Researcher: The target is a GNAT family acetyltransferase from Pseudomonadota.

Target sequence: MDEKHAKQIAELLNEHNKLVVHYDAEKVLQSAENYLYEVTESGDVAACLELKRMQWYQFEVDHLTVHDDFLRRGYGQKLLDQAEKKAVTENGRLLQCTIRRDNAASEGLFAKCAFNRVGEFFYPLSGNNVGVWQKVISPAR

Starting minibinder: GRREPILIAFLDGGRLRVILAAVIEVSDDYVEVYHQVDVVGDEVEVDEHSERAIIYYDDEDVVRIVPFEPINN

In silico complex, binder last:
Amino acid sequence: MDEKHAKQIAELLNEHNKLVVHYDAEKVLQSAENYLYEVTESGDVAACLELKRMQWYQFEVDHLTVHDDFLRRGYGQKLLDQAEKKAVTENGRLLQCTIRRDNAASEGLFAKCAFNRVGEFFYPLSGNNVGVWQKVISPAR
Amino acid sequence: GRREPILIAFLDGGRLRVILAAVIEVSDDYVEVYHQVDVVGDEVEVDEHSERAIIYYDDEDVVRIVPFEPINN
């Protein structure tokens, strides 16, 4: 990951990540190995996500973000497919994310990619109801 | 053995995280669980990787203990 893309990822996250940690290129580069991203023909970041290990078999998909100008072009699904392949390569069995219940676009995308909602709770700090979504990506040992 | 999962939502460095666990015991002040459980369909398996933990209801980092309720279509 070069510094240009790290800066563009940080800008993309900050535009869509109200009330949460502020990102800069340094912060993105410190975790560069966790980022998956798609670049347009012009060389600019169109979409990104962070993939992180939570438990020995569980990976979490964080901050799946598609630039507003590139919505509905398949970038979200492409990144989720890449996240699944990477998690499988690292012996993951479960992908997980949290999605606000008012975010119908994200819920539709994750459902299309074979994630299922397995729980829901009220998150007082944000004031949102939050769904927990999972996809089993490998059989149990 | 195989058990029905619950979800535990908690703060880790200010970030919301959710894990799977299996209930051992429910008490007035806490729940004891196995965590680091293995996923098997709509259940979890407790094995040599699993660890016991006591989750106190008044722990400031515990946001919610959540039922595991998958949507079946």

Modeller: All structures and effects here come from comparing computed models, not from measurements.

Researcher: With the starting binder as the template, what does Leu7Val do in its first strand?

Modeller: Predicted affinity is lower. Leu7 rests against target Val118 and Val132, and the mutant cannot be placed reliably. Valine may be too short to reach that hydrophobic patch.

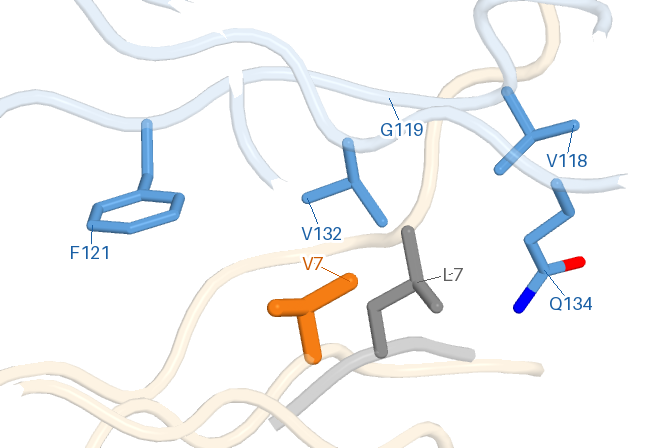
Leu7Val near target Val118 and Val132, with the old side chain gray, the new one orange and target residues blue. Each close-up shows one of several predicted models, with close polar atoms joined by dashes; the text goes by what most predictions agree on, which may be fewer bonds.

Researcher: And Arg64Phe, in strand 7?

Modeller: The calculation disfavors it. Arg64 lies against target Phe121 and hydrogen-bonds to the Phe122 backbone. A phenyl ring cannot make that bond, though the mutant's pose is too uncertain to establish the cause.

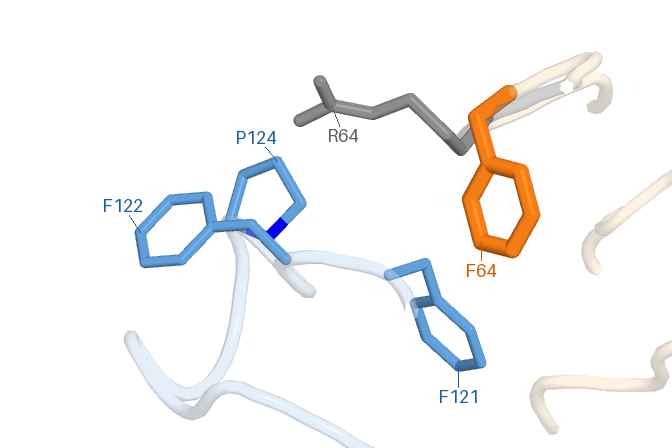
Arg64Phe beside target Phe121 and Phe122.

Researcher: What about Asp38Gly, in strand 4?

Modeller: It is predicted to be tolerated, with no gain, so the template stays. The salt bridge to target Arg93 disappears, while binder Leu20 and Gln36 gain contacts with target Gln55, which may compensate.

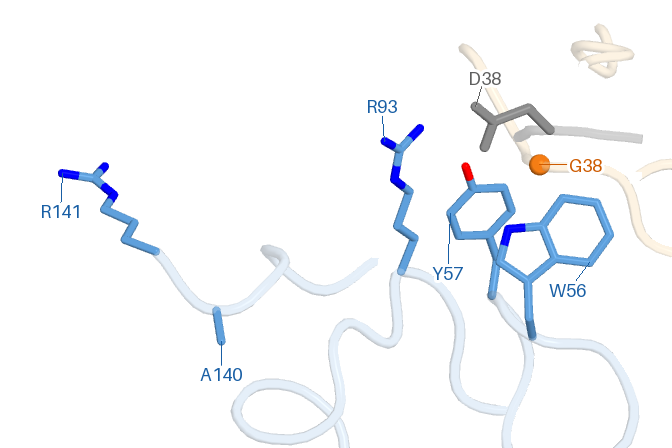
Asp38Gly near target Tyr57 and Arg93.

Researcher: Suppose Leu20Asn, His49Met and Val66Tyr come together.

Modeller: That mutant is predicted to bind more weakly. In the template, Leu20 grazes target Leu94, His49 contacts target Trp56 and Arg141, and Val66 meets target Phe121. No dependable pose emerges, and no single mutation can be blamed.

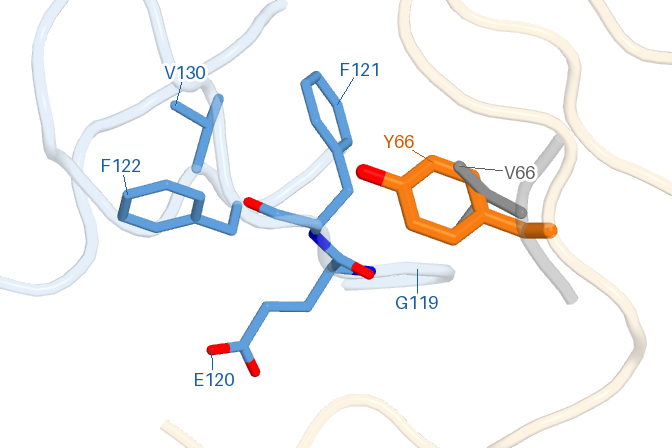
Val66Tyr laid onto the template's pose, near target Glu120 and Phe121.

Researcher: And Val66Met alone, in strand 7?

Modeller: Predicted affinity is about the same. Methionine sits against target Phe121 as valine does, so either hydrophobic side chain seems adequate. The template keeps valine.

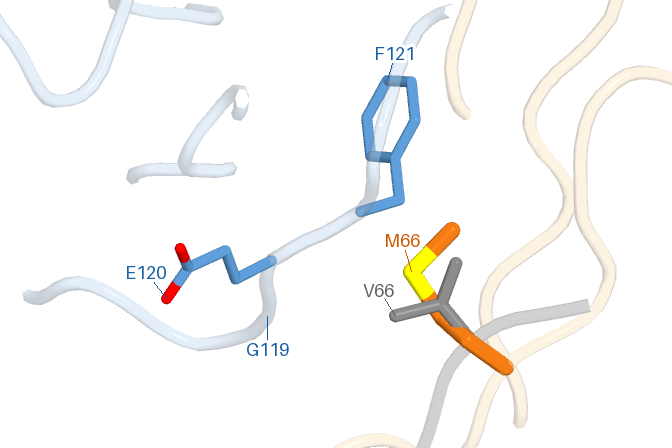
Val66Met beside target Phe121.

Researcher: How does Phe68Ser fare, in the loop after that strand?

Modeller: It is computed to be unfavorable. Phe68 covers target Val118, and with serine the binder's placement becomes uncertain. A small polar side chain probably cannot supply that packing.

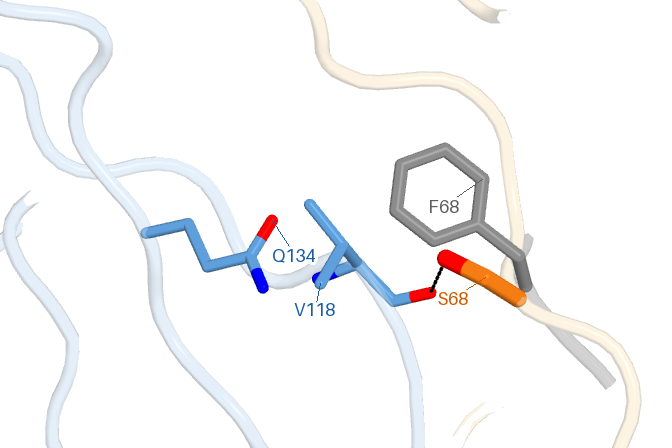
Phe68Ser near target Val118 and Gln134.

Researcher: What of Gln36Trp, in the loop after strand 3?

Modeller: Weaker binding is predicted. Gln36 leans on target Trp56, whereas the mutant has no well-defined pose. The bulky indole may not fit there.

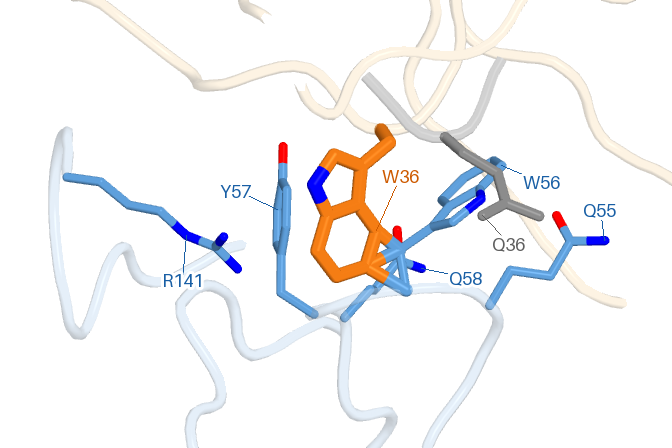
Gln36Trp near target Gln55, Trp56 and Tyr57.

Researcher: And Leu16Tyr, in strand 2?

Modeller: It is predicted to be damaging. Leu16 nestles against target Phe121 and Tyr123. A larger ring with a hydroxyl may suit that spot poorly, but the modelled complex is too uncertain to show how.

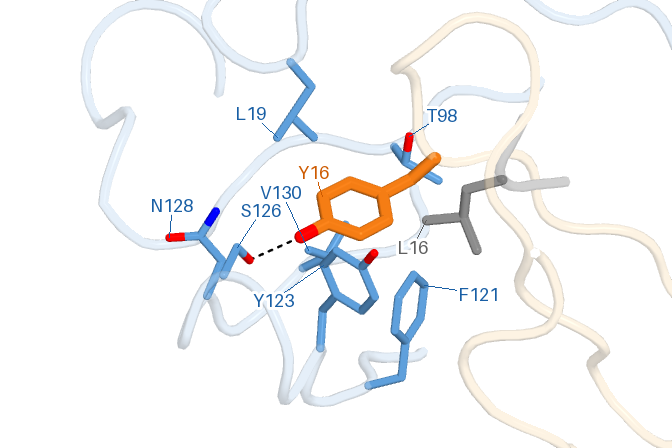
Leu16Tyr beside target Phe121 and Tyr123.

Researcher: Back in strand 4, what does Asp38Tyr do?

Modeller: It is computed to be neutral. Tyrosine trades the salt bridge with target Arg93 for packing against Leu94 and Ala140, plus a hydrogen bond to the latter's backbone. The binder shifts, gaining some contacts and losing others, apparently in balance. Asp38 stays.

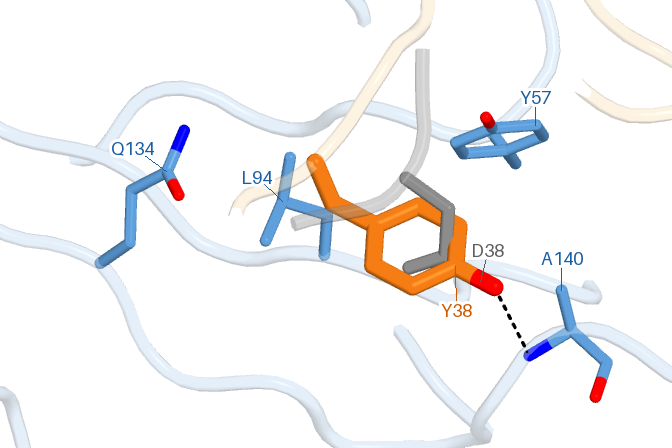
Asp38Tyr near target Leu94 and Ala140, with the old binder laid onto the new pose.

Researcher: How about Gln36Glu with Arg64Leu?

Modeller: Predicted affinity drops. The original residues touch target Trp56, Phe121 and Phe122, and the mutant gives no trustworthy pose. The added charge at 36 or the lost hydrogen-bonding group at 64 could be responsible.

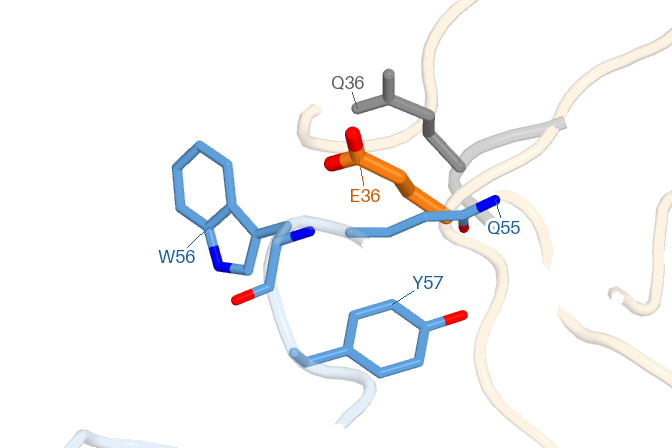
Gln36Glu near target Gln55 and Trp56.

Researcher: And Arg15Val, in strand 2?

Modeller: The calculation shows little change, so the template stands. Arg15 forms a salt bridge with target Asp62 and hydrogen bonds with Tyr23 and His63, while valine makes no lasting contact. Those bonds may be worth little, or a new salt bridge from binder Asp47 to target Arg93 may offset them.

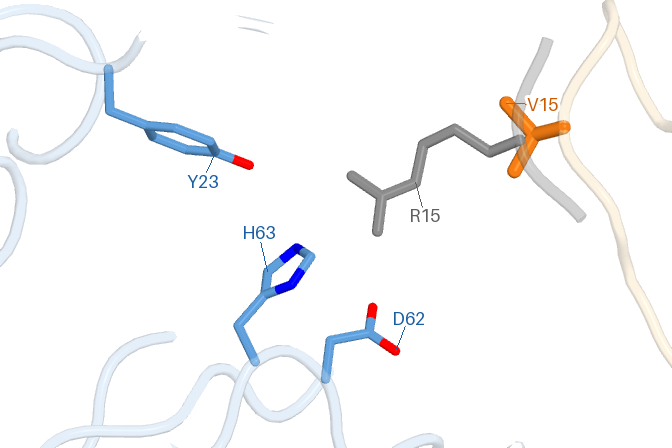
Arg15Val near target Tyr23, Asp62 and His63.

Researcher: What happens with Arg15Glu, Arg17Glu and Arg64Ala together?

Modeller: This mutant is predicted to bind more tightly and becomes the template. Glu15 pairs with target Lys52 instead of Asp62. Glu17 keeps the packing against target Met54, giving up salt bridges to Glu60 and Asp62 but removing a positive charge near Lys52. Ala64 still touches target Phe121, without the bond to Phe122. Binder Leu20 and Gln36 also gain backbone hydrogen bonds to target Gln55. The credit belongs to the combination.

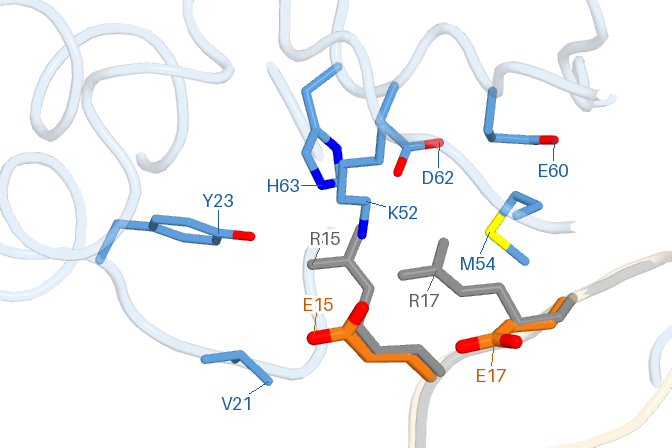
Arg15Glu and Arg17Glu near target Lys52, Met54, Glu60 and Asp62.

Researcher: What does His35Thr do, in strand 3?

Modeller: It is favored by the calculation and carried forward. Histidine only brushes target Gln55, whereas Thr35 makes a backbone hydrogen bond to it, as binder Gln36 loses its own. Threonine's preference for strands may help position the backbone.

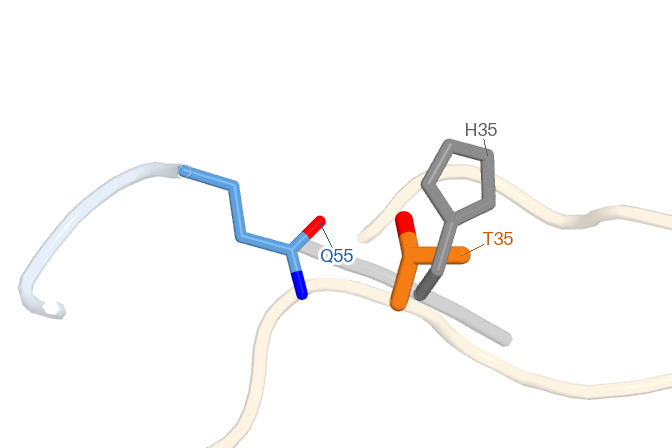
His35Thr beside target Gln55.

Researcher: And Gln36Asn, next door?

Modeller: Predicted affinity is higher, so it joins the template. Asparagine retains the packing against target Trp56, hydrogen-bonds to that residue's backbone and adds a backbone bond to Gln55. The shorter amide seems to fit a site where tryptophan is disfavored.

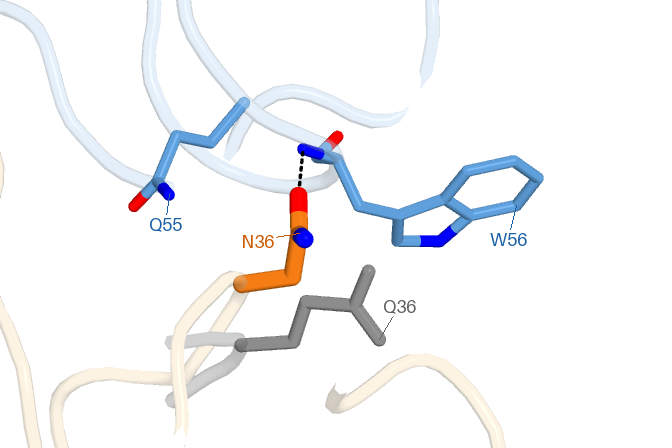
Gln36Asn beside target Gln55 and Trp56.

Researcher: What if Glu17Arg restores the original residue?

Modeller: Predicted binding hardly moves, and Glu17 stays. Both residues lie against target Met54. Arginine regains the salt bridge to target Asp62 but again approaches Lys52, so attraction and repulsion may cancel.

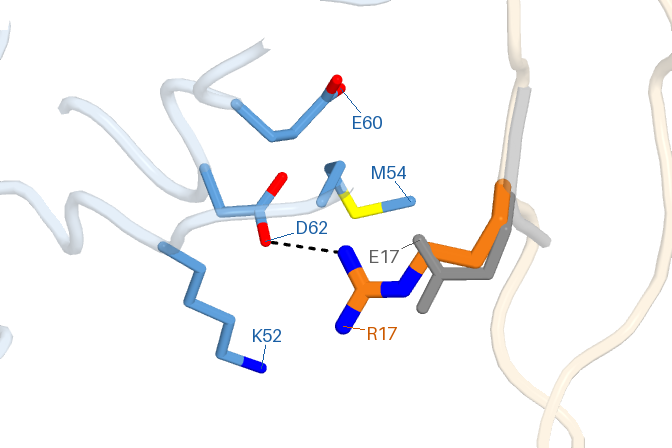
Glu17Arg near target Lys52, Met54 and Asp62.

Researcher: How do the loop mutation His49Phe and Ala64Val fare as a pair?

Modeller: They are predicted to be severely damaging, and neither is kept. Phe49 contacts target Trp56 and Tyr57 but lacks histidine's hydrogen bond to Trp56, while Val64 still meets target Phe121. Binder Leu20 loses a backbone bond to target Gln58, and binder Glu15 and Glu17 now lie near target carboxylates. These changes may all contribute, but the two mutations cannot be separated.

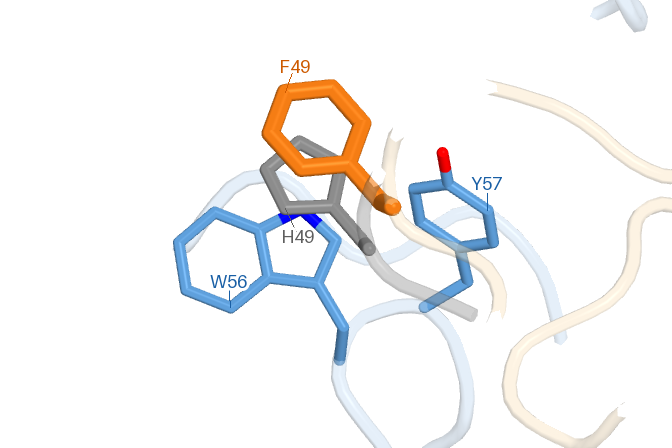
His49Phe beside target Trp56 and Tyr57.

Researcher: And Phe68Arg?

Modeller: It is computed to be favorable and enters the template. Arginine preserves the contact with target Val118 and adds a hydrogen bond to Gln134. Its long stem probably supplies packing that serine cannot, while its tip reaches a polar partner.

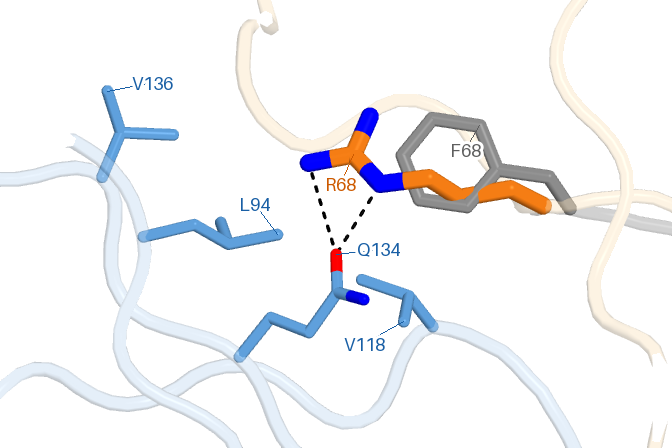
Phe68Arg near target Val118 and Gln134.

Researcher: What about Ala21Val in strand 2, with Glu69Lys in the terminal loop?

Modeller: The pair is predicted to be advantageous and is kept. Neither residue at 21 touches the target consistently, and Lys69 has the same packing and backbone pairing with target Val118 as glutamate. Binder Leu20 gains packing against target Leu94, but the mutated residues' own contacts do not explain the result.

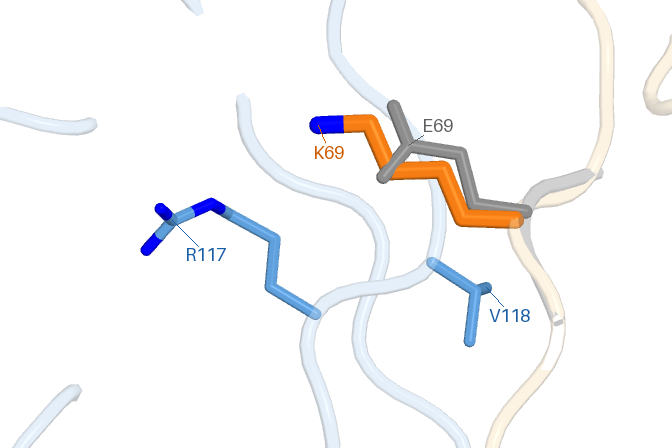
Glu69Lys beside target Arg117 and Val118.

Researcher: Which design ranks highest overall?

Modeller: That last mutant, with a confidently modelled interface and far higher predicted affinity than the start. It carries Arg15Glu, Arg17Glu, Ala21Val, His35Thr, Gln36Asn, Arg64Ala, Phe68Arg and Glu69Lys.

Final sequence: GRREPILIAFLDGGELEVILVAVIEVSDDYVEVYTNVDVVGDEVEVDEHSERAIIYYDDEDVVAIVPRKPINN

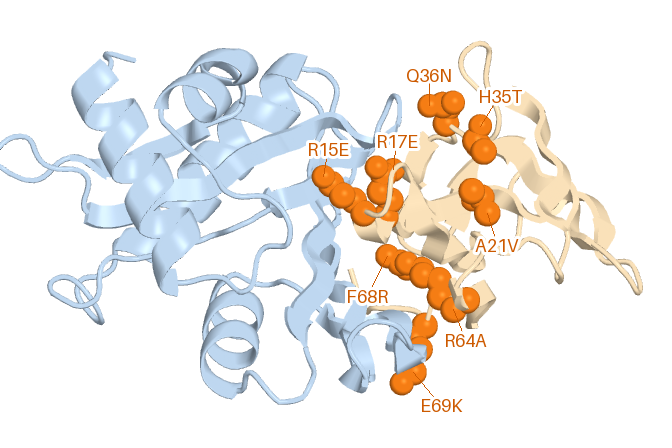
The final complex, with the target pale blue, the binder pale orange and side chains that differ from the start as orange spheres.

Researcher: So what does this target want from a binder?

Modeller: The predictions favor hydrophobic packing against target Val118, Phe121, Tyr123 and Val132, supplied by binder Leu7, Ala9, Leu11, Leu16, Val18, Val63 and Ala64. Backbone hydrogen bonds from binder positions 18, 20 and 69 flank that patch. They also favor side chains that both pack and hydrogen-bond: a short amide at 36 and probably histidine at 49 against target Trp56, and arginine at 68 reaching target Val118 and Gln134. Individual salt bridges from binder positions 15, 17 and 38 appear dispensable.

The calculations argue against shortening Leu7, putting serine at 68, or placing large aromatic residues at 16, 36 or 64, and most strongly against combining Phe49 with Val64.